Researcher: How can a small protein cover a long stretch of hydrophobic helical surface while accommodating the charged residues scattered along it? That is the problem for a 67-residue minibinder against this archaeal tail assembly chaperone.

The target sequence: MKGATKRTKPAAKKERNEPEKKEVVTEDLPSPEEIVEDLDSIAEQVIFGKNKARTYALREVWYPSLKDIIADPTVPEDAREEVMFLTLTNALLDMLMDVVPKEMALTFARNLDDYLAVTLVNKEYGVDLLKSFQKEFTEAMGNNFHSEEKLMAALQSFEDEWWDAPRDEIGGKSPNEALDEMAQKYDL

The starting binder: GRFLRFSTSFEEFAEILSEIVDDEEYLEEFYDEYGFSDSEKYFLKSLLEFESGTFSAERDSFFFDFR

Backbone model:
């Protein structure tokens, strides 16, 4: 149980308009310190630099469901609901990336982008890829496993082919192809 | 694989969002830092609750039983 895991509470706004600026200096061979700085800059770009792209993806997947919920008479008349959604969602994403422990933030960001991509595919084609996976896995492998180790092995064996197999319901593309197209379209 | 990452991610997302939604002191600090109006605070709270509920439902959808 991870009840003892401390989350870093953001105490302050982030001044990050872009990932940490790192000018690439042309050198014959980067030092170990330069290699670490380059990797940190890339991680910051993935963690925070994509929040605008994520916000536009969320407008596609969440805003239609939210606009009936957010029809509150206290919403300011001087702000359009969609503009307000975009502004506040971007602030929320900055908060979430700041709250997540730094050693987990890169994985968290990549997983969020994967969720957005799959949700965009589901919306585009009127499908549910994850439920389809679970249904087909259960039909092929059952849902009664004697250990977590056996479950994980079965899942890995099944997904090695599933994500790359063409599917009619998504236009003859494999799920990986469809996900890659959505990620490219939304800059995820 | 990718399905396992989603299952794990939904648990992680739901946990983080649920802790934030219930942490009134943290939310007040966040609102004050950004200078949000009462209407913006209401919108953000509604958005957080929607997101927390969404990821909790996704987490609950991907359970397997052992026997």
């Amino acid at each position: 149980m991870k009840g003892a895991t401390k989350r870093t509470k953001p105490a302050a706004k982030k001044e990050r308009n872009e990932p940490e600026k790192k000018e690439v200096v042309t050198e014959d061979l980067p030092s170990p310190e330069e290699i670490v700085e380059d990797l940190d800059s890339i991680a910051e770009q993935v963690i925070f630099g994509k929040n605008k792209a994520r916000t536009y993806a969320l407008r596609e997947v969440w805003y239609p469901s939210l606009k009936d919920i957010i029809a509150d008479p206290t919403v300011p008349e001087d702000a359009r609901e969609e503009v307000m959604f975009l502004t506040l969602t971007n602030a929320l994403l900055d908060m979430l990336m700041d709250v997540v422990p730094k050693e987990m933030a890169l994985t968290f960001a990549r997983n969020l982008d994967d969720y957005l991509a799959v949700t965009l595919v589901n919306k585009e084609y009127g499908v549910d890829l994850l439920k389809s996976f679970q249904k087909e896995f259960t039909e092929a492998m059952g849902n009664n496993f004697h250990s977590e180790e056996k479950l994980m092995a079965a899942l890995q064996s099944f997904e090695d082919e599933w994500w790359d197999a063409p599917r009619d319901e998504i236009g003859g593309k494999s799920p990986n192809e469809a996900l890659d197209e959505m990620a490219q379209k939304y800059d995820l | 694989g990718r399905f396992l990452r989603f299952s794990t991610s939904f648990e992680e997302f739901a946990e983080i969002l649920s802790e934030i939604v219930d942490d009134e002191e943290y939310l007040e600090e966040f609102y004050d830092e950004y200078g949000f109006s009462d209407s913006e605070k209401y919108f953000l709270k509604s958005l957080l609750e929607f997101e927390s509920g969404t990821f909790s439902a996704e987490r609950d959808s991907f359970f397997f039983d052992f026997r």

Modeller: Every structure and binding effect discussed here is a computed prediction, not a measurement. Each candidate is built from and compared with the best design so far, the reference. Substitutions are always in the binder, and the residues they touch are the target's.

Researcher: Take Gly1Tyr/Phe30Glu/Phe43Tyr. Gly1 grazes the target's Glu159, Phe30 rests on Ala91 and Met95, and Phe43 covers a patch around Ile70 and Leu88.

Modeller: Predicted affinity falls. Tyr1 gains hydrogen bonds and Tyr43 keeps most of the packing, but Glu30 sits near the target's Asp98, where like charges probably repel.

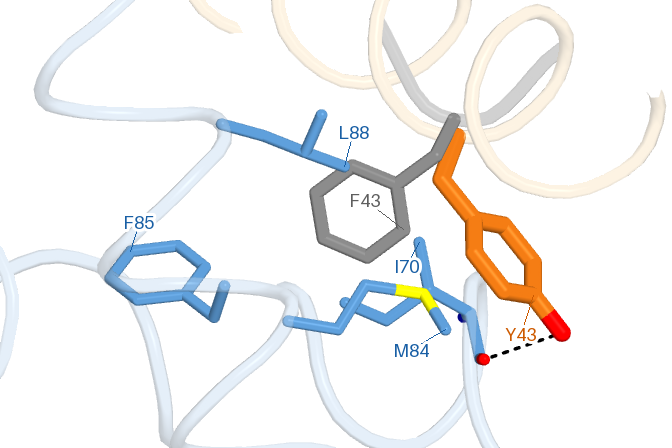
Phe43Tyr, old side chain gray and new orange, with target Ile70, Met84, Phe85 and Leu88 in blue. The close-ups each come from a single predicted structure, whose polar contacts are dashed; some don't hold up in repeat predictions, and the text doesn't count them.

Researcher: What about Glu19Arg/Tyr34Arg/Glu51Leu? Glu19 has no lasting partner, Tyr34 touches target Ala91, and Glu51 lies against Trp62.

Modeller: The predicted effect is positive, and this becomes the reference. Leu51 keeps Trp62 and adds Leu92, while the arginines make little contact. Replacing a carboxylate in hydrophobic surroundings plausibly helps, though that substitution is never tested alone.

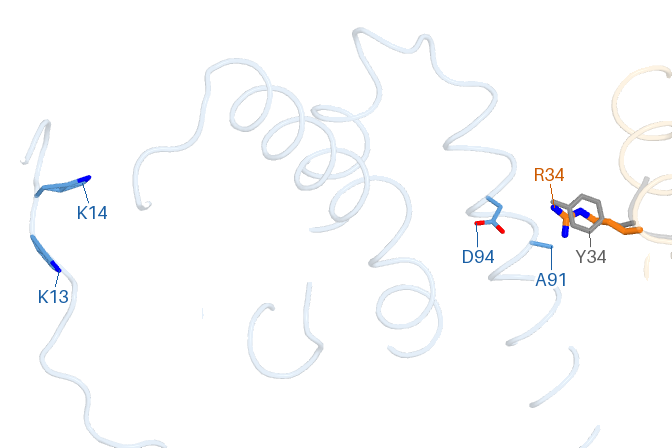
Tyr34Arg with target Lys13, Lys14, Ala91 and Asp94.

Researcher: And Phe6Leu/Ser9Pro/Phe63Asp? Phe6 nestles among the target's Asp114, Tyr115, Val118, Leu130 and Trp163, Ser9 meets Asn111, and Phe63 has no regular partner.

Modeller: Predicted affinity falls sharply. Leu6 no longer reaches Tyr115, and binder Arg2 loses its salt bridge to Asp114. Proline may also strain the first helix.

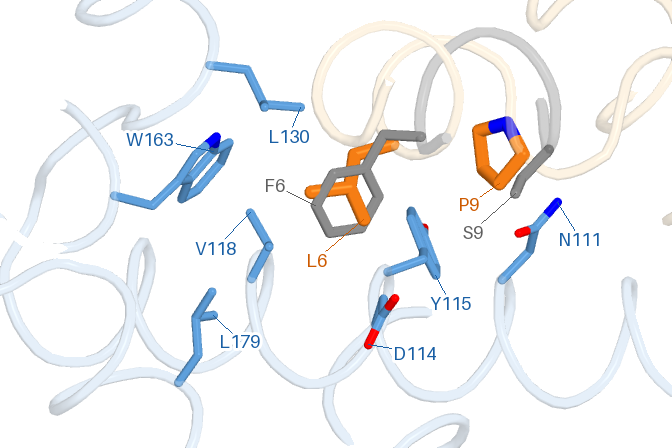
Phe6Leu and Ser9Pro with target Asn111, Asp114, Tyr115 and Trp163.

Researcher: Phe50Asn/Phe55Ile/Phe62Trp/Phe66Leu replaces rings lying, respectively, on the target's Trp62 and Leu66, Tyr115, Leu130 and Gln134, and Leu151.

Modeller: The predicted effect is strongly negative. Asn50 touches only Ile69, the new tryptophan misses Gln134, and the leucine scarcely reaches Leu151. Reduced hydrophobic coverage is a likely cause.

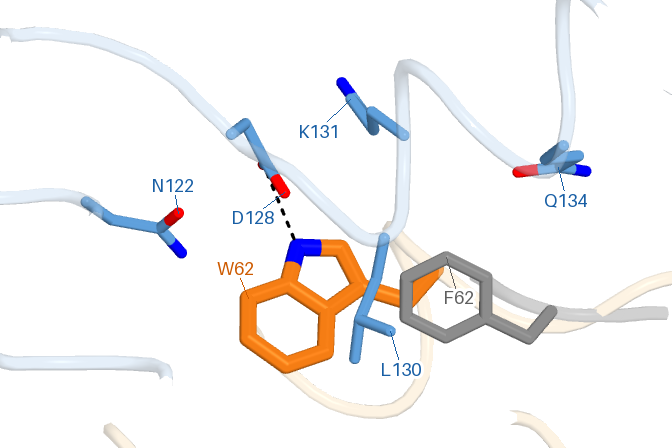
Phe62Trp with target Leu130, Lys131 and Gln134.

Researcher: In Ser7Val/Ser9Ala/Glu28Lys, only Ser9 starts with a steady partner, target Asn111. What happens?

Modeller: Predicted affinity is essentially unchanged, so the reference stays. Ala9 still meets Asn111 and the other two remain off the interface, which probably explains it.

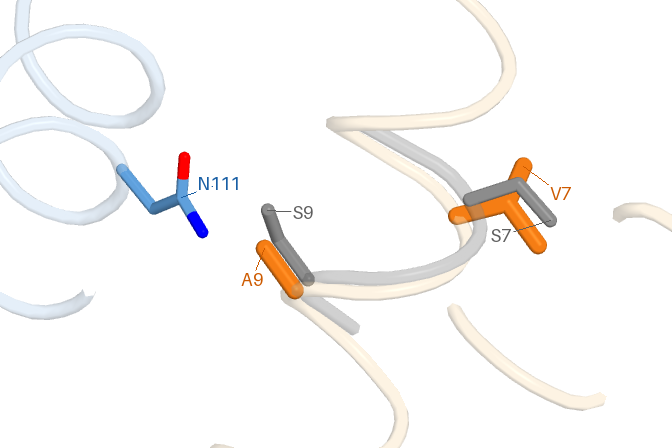
Ser9Ala and Ser7Val with target Asn111.

Researcher: Consider Phe6Asn/Glu40Asp/Phe43Tyr/Phe55His. Phe6 occupies its pocket, Glu40 and Phe43 share target Leu88, and Phe55 spans Trp62 and Tyr115.

Modeller: There is a large fall in predicted affinity. Asn6 gives up Val118 and Trp163, His55 disengages, and Asp40 only skims Leu88. New hydrogen bonds from Asn6 and Tyr43 apparently cannot replace the lost packing.

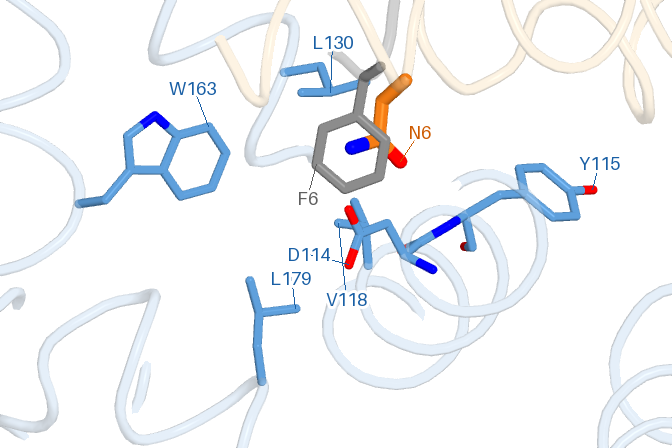
Phe6Asn with target Tyr115, Val118, Leu130 and Trp163.

Researcher: How does Arg2Met/Leu44Tyr/Leu47Asn/Phe50Tyr fare? Arg2 pairs with target Asp114, both leucines touch Leu92, and Phe50 covers Trp62, Ser65 and Leu66.

Modeller: Its predicted effect is very negative. Met2 cannot form the salt bridge, and Asn47 and Tyr50 make only glancing contact. These losses seem to outweigh Tyr44's broader packing.

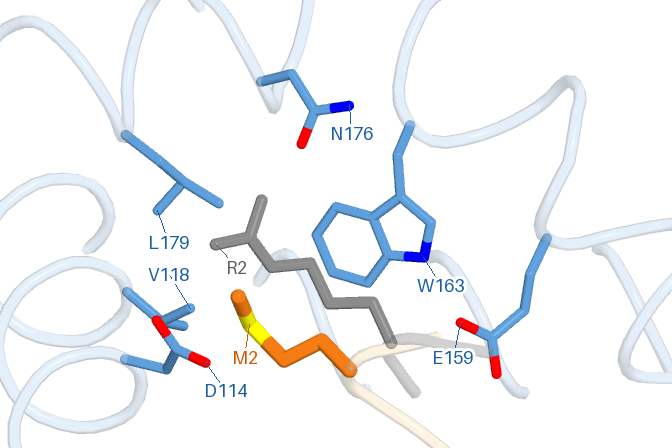
Arg2Met with target Asp114, Glu159, Trp163 and Asn176.

Researcher: Leu44Arg/Phe50Ala/Leu51Phe alters the same helix, where both leucines meet target Leu92 and Phe50 lies on Trp62.

Modeller: Predicted affinity falls steeply, and the binder shifts position. Phe51 keeps the leucine's partners, but Arg44 leaves Leu92 and Ala50 loses contact, suggesting the third helix is less well anchored.

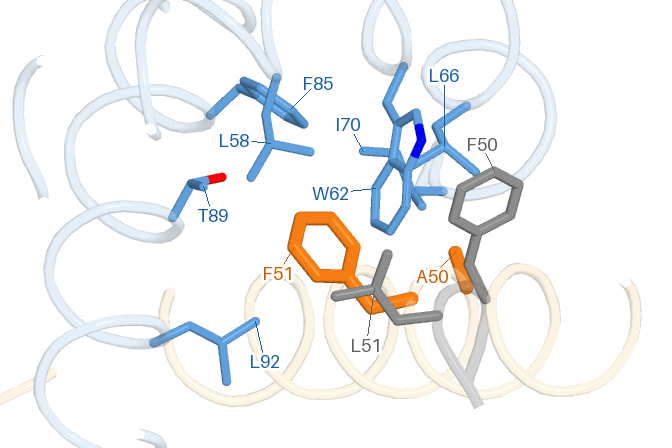
Leu51Phe and Phe50Ala with target Trp62, Leu66 and Leu92.

Researcher: What of Phe13Lys/Glu40Asp/Phe43Lys? Phe13 contacts the target's Phe108, Asn111 and Leu112, while Glu40 and Phe43 meet Leu88.

Modeller: A large negative effect is predicted. Both lysines retain some packing, while Asp40 loses its partner. Placing Lys13's charge against Phe108 and Leu112 may be costly.

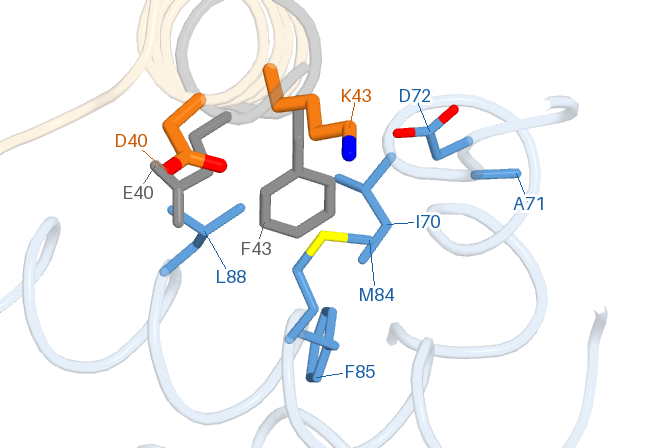
Phe43Lys and Glu40Asp with target Ile70, Met84 and Leu88.

Researcher: Phe13Tyr/Phe43Val/Leu47Thr revisits those rings, on target Phe108 and Leu88, along with the leucine on Thr89 and Leu92.

Modeller: Here predicted affinity falls. Tyr13 adds hydrogen bonds to the target backbone, but Thr47 trades both partners for Leu66. A short polar side chain may fill that space poorly.

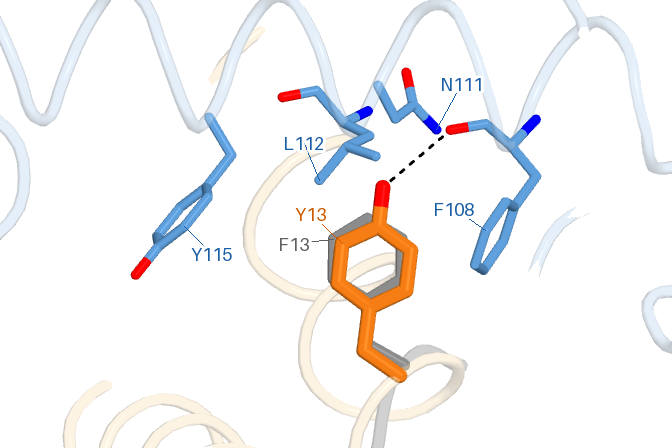
Phe13Tyr with target Phe108, Asn111, Leu112 and Tyr115.

Researcher: And Glu12Leu/Phe43Ala/Phe55Ile/Arg67Phe? Glu12 brushes target Met104, Phe43 touches Ile70, Phe55 spans Trp62 and Tyr115, and Arg67 makes a backbone hydrogen bond with Phe145.

Modeller: Predicted affinity falls a long way. Leu12 gains Phe108 and the backbone bond survives, but Ala43 loses Ile70 and Ile55 disengages. Those gaps probably dominate.

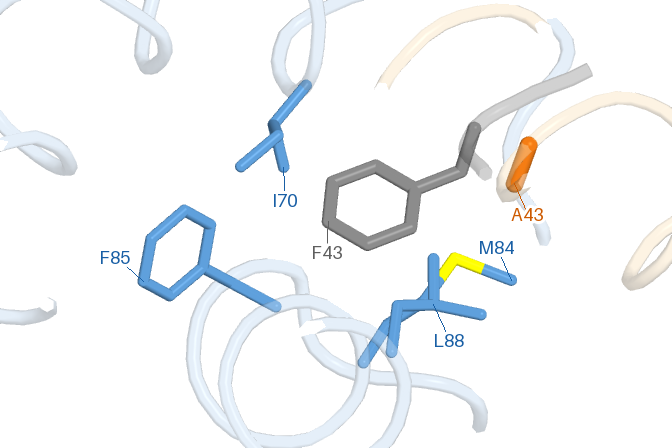
Phe43Ala with target Ile70, Met84, Phe85 and Leu88.

Researcher: Phe3Tyr/Phe36Pro/Phe66Tyr changes rings resting on the target's Phe133, Leu88 and Leu151, respectively. What follows?

Modeller: The predicted effect is heavily negative. The binder cannot be placed reliably, so contacts offer no explanation.

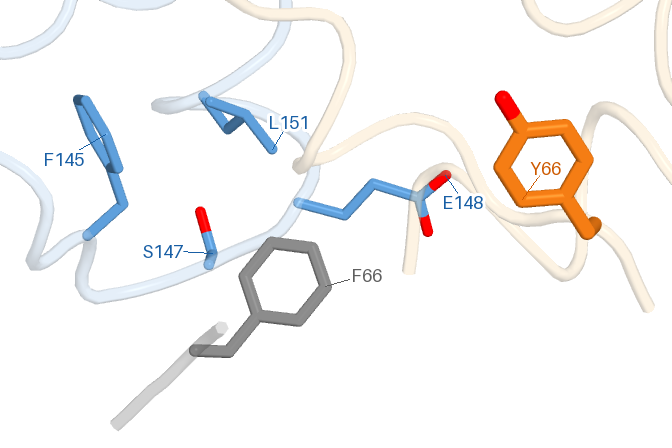
Phe66Tyr, overlaid on the reference pose, with target Phe145, Ser147, Glu148 and Leu151.

Researcher: Take Phe3Tyr/Arg34Lys/Leu47Met/Phe64Ile. Phe3 lies on target Leu130, Phe133 and Gln134, Arg34 grazes Asp94, Leu47 meets Thr89 and Leu92, and Phe64 covers Phe137 and Leu151.

Modeller: Predicted affinity falls markedly. Tyr3 and Ile64 both leave their hydrophobic partners, and Met47 holds only Leu92. The added hydroxyl may not suit position 3, though it never appears alone.

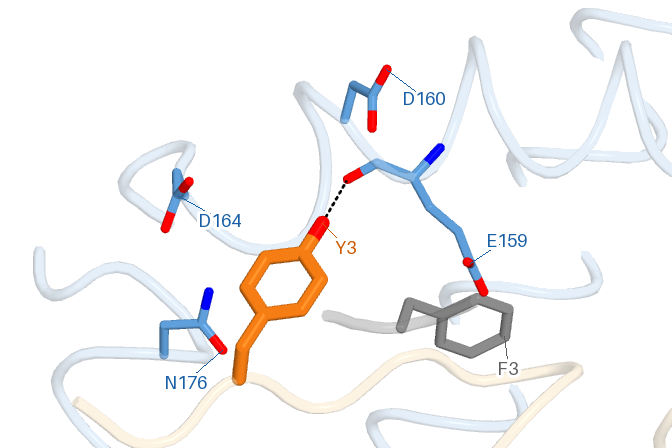
Phe3Tyr, with the old binder overlaid on the new pose, and target Glu159, Asp164 and Asn176.

Researcher: What about Phe6Tyr/Ile16Phe/Ile20Trp/Phe62Leu? The originals touch, in order, the target's Tyr115, Val100 and Phe108, Met95 and Val99, and Leu130, Lys131 and Gln134.

Modeller: The prediction is a strongly negative effect. Tyr6 loses Tyr115, Leu62 keeps only Leu130, and binder Arg2's salt bridge breaks. Phe16 and Trp20 both reach Leu96, but the extra bulk may unsettle the first helix.

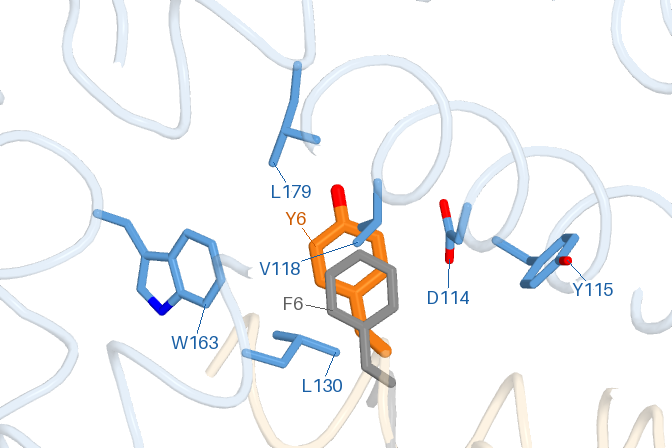
Phe6Tyr with target Asp114, Tyr115, Trp163 and Leu179.

Researcher: In Tyr26Thr/Leu44Ala/Phe50Asp, Tyr26 starts on target Met95 and Val99, Leu44 on Leu92, and Phe50 on Trp62, Ser65 and Leu66.

Modeller: Predicted affinity falls greatly. Thr26 and Ala44 hardly reach those partners, and Asp50 retains just Leu66. Thinner packing and a charge against leucine probably both hurt.

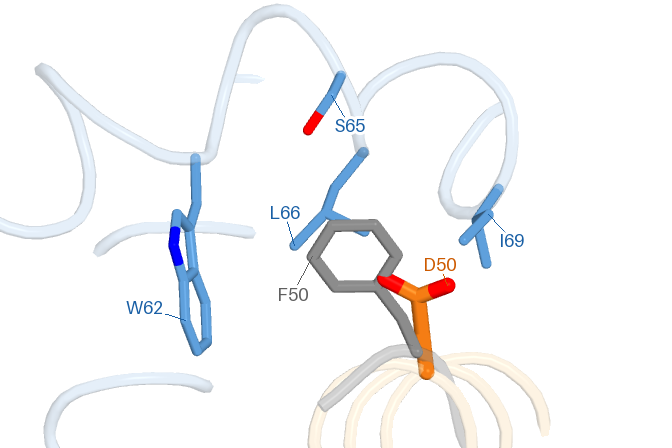
Phe50Asp with target Trp62, Ser65, Leu66 and Ile69.

Researcher: And Phe36Ala/Phe50Ile/Leu51Arg? Phe36 touches target Leu88, while Phe50 and Leu51 share Trp62.

Modeller: The predicted effect is severely negative, with no dependable bound arrangement. Removing rings and adding charge to a hydrophobic patch could be responsible, but there are no contacts to confirm it.

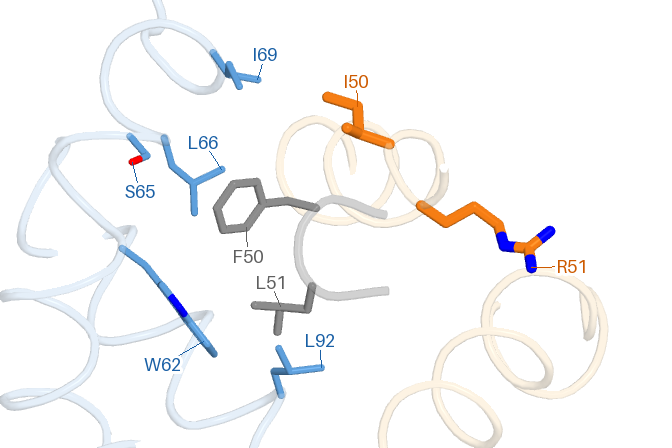
Phe50Ile and Leu51Arg, overlaid on the reference pose, with target Trp62, Leu66 and Leu92.

Researcher: How about Leu4Ile/Tyr42Met/Phe62Thr? Leu4 meets target Met152, Tyr42 brushes Ile69, and Phe62 covers Leu130, Lys131 and Gln134.

Modeller: That has a negative predicted effect. Ile4 adds Leu155, but Thr62 merely grazes Gln134 and binder Arg2 loses its salt bridge, which likely outweighs the gain.

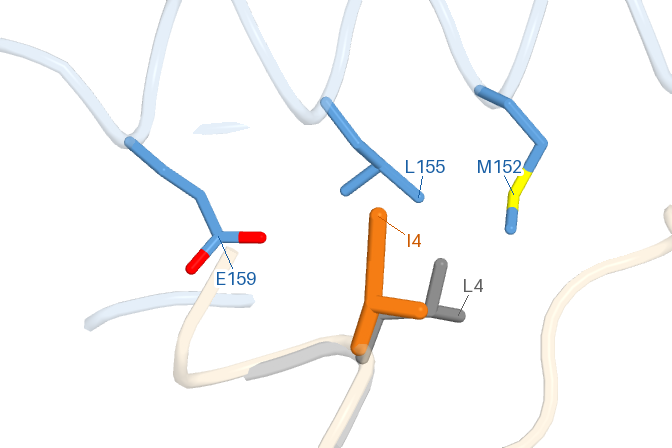
Leu4Ile with target Met152, Leu155 and Glu159.

Researcher: Consider Ile16Ala/Phe43Lys/Ser46Gly/Leu47Met. Ile16 touches target Val100 and Phe108, Phe43 covers Ile70, Phe85 and Leu88, Ser46 skims Ile69, and Leu47 meets Thr89 and Leu92.

Modeller: Predicted affinity rises, making this the reference. Met47 reaches Leu66, Ile70, Leu88 and Leu92, while Lys43 keeps Ile70 and Leu88 and hydrogen-bonds to Ile70's backbone. Ala16 retains Phe108. Flexible chains may fit well between these target helices, but Lys43 and Met47 each also occur in much poorer candidates, so any benefit seems to depend on the accompanying substitutions.

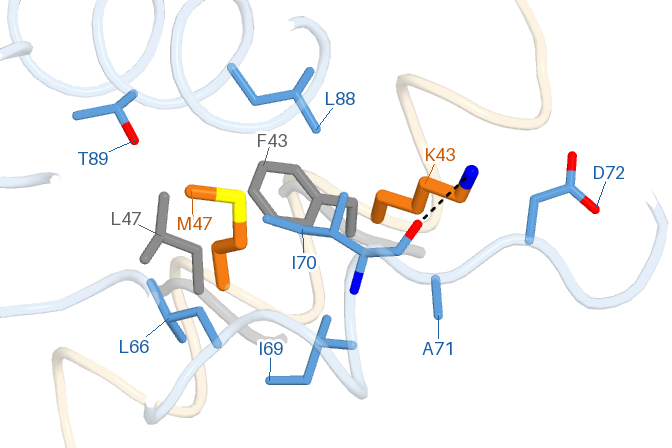
Leu47Met and Phe43Lys with target Leu66, Ile70, Leu88 and Thr89.

Researcher: Which design is best overall?

Modeller: That one, which carries Glu19Arg/Tyr34Arg/Glu51Leu and Ile16Ala/Phe43Lys/Ser46Gly/Leu47Met. Its predicted affinity is far above the starting binder's, and its interface is modelled with confidence.

Its sequence: GRFLRFSTSFEEFAEALSRIVDDEEYLEEFYDERGFSDSEKYKLKGMLEFLSGTFSAERDSFFFDFR

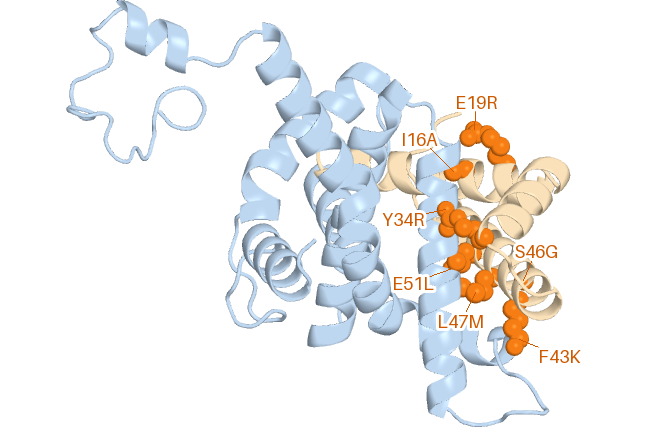
The whole final complex, target pale blue and binder pale orange, with side chains that differ from the start as orange spheres.

Researcher: So what does this target want from a binder?

Modeller: The predictions favor a broad hydrophobic face, although grouped substitutions leave individual contributions uncertain. That means phenylalanines at binder positions 3, 6 and 13, facing target Phe133, Tyr115 and Phe108, at 50 and 55, facing Leu66 and Trp62, and at 62, 64 and 66, covering Leu130, Phe137 and Leu151. Binder positions 44, 47 and 51 suit leucine or methionine, and 43 can take lysine alongside Met47. In the final model, binder Arg2 and Arg34 form salt bridges with target Asp114 and Asp94.

The predictions disfavor shrinking those phenylalanines or giving them hydroxyls, putting charged or short polar groups into the hydrophobic face, and placing an acid near the target's Asp98.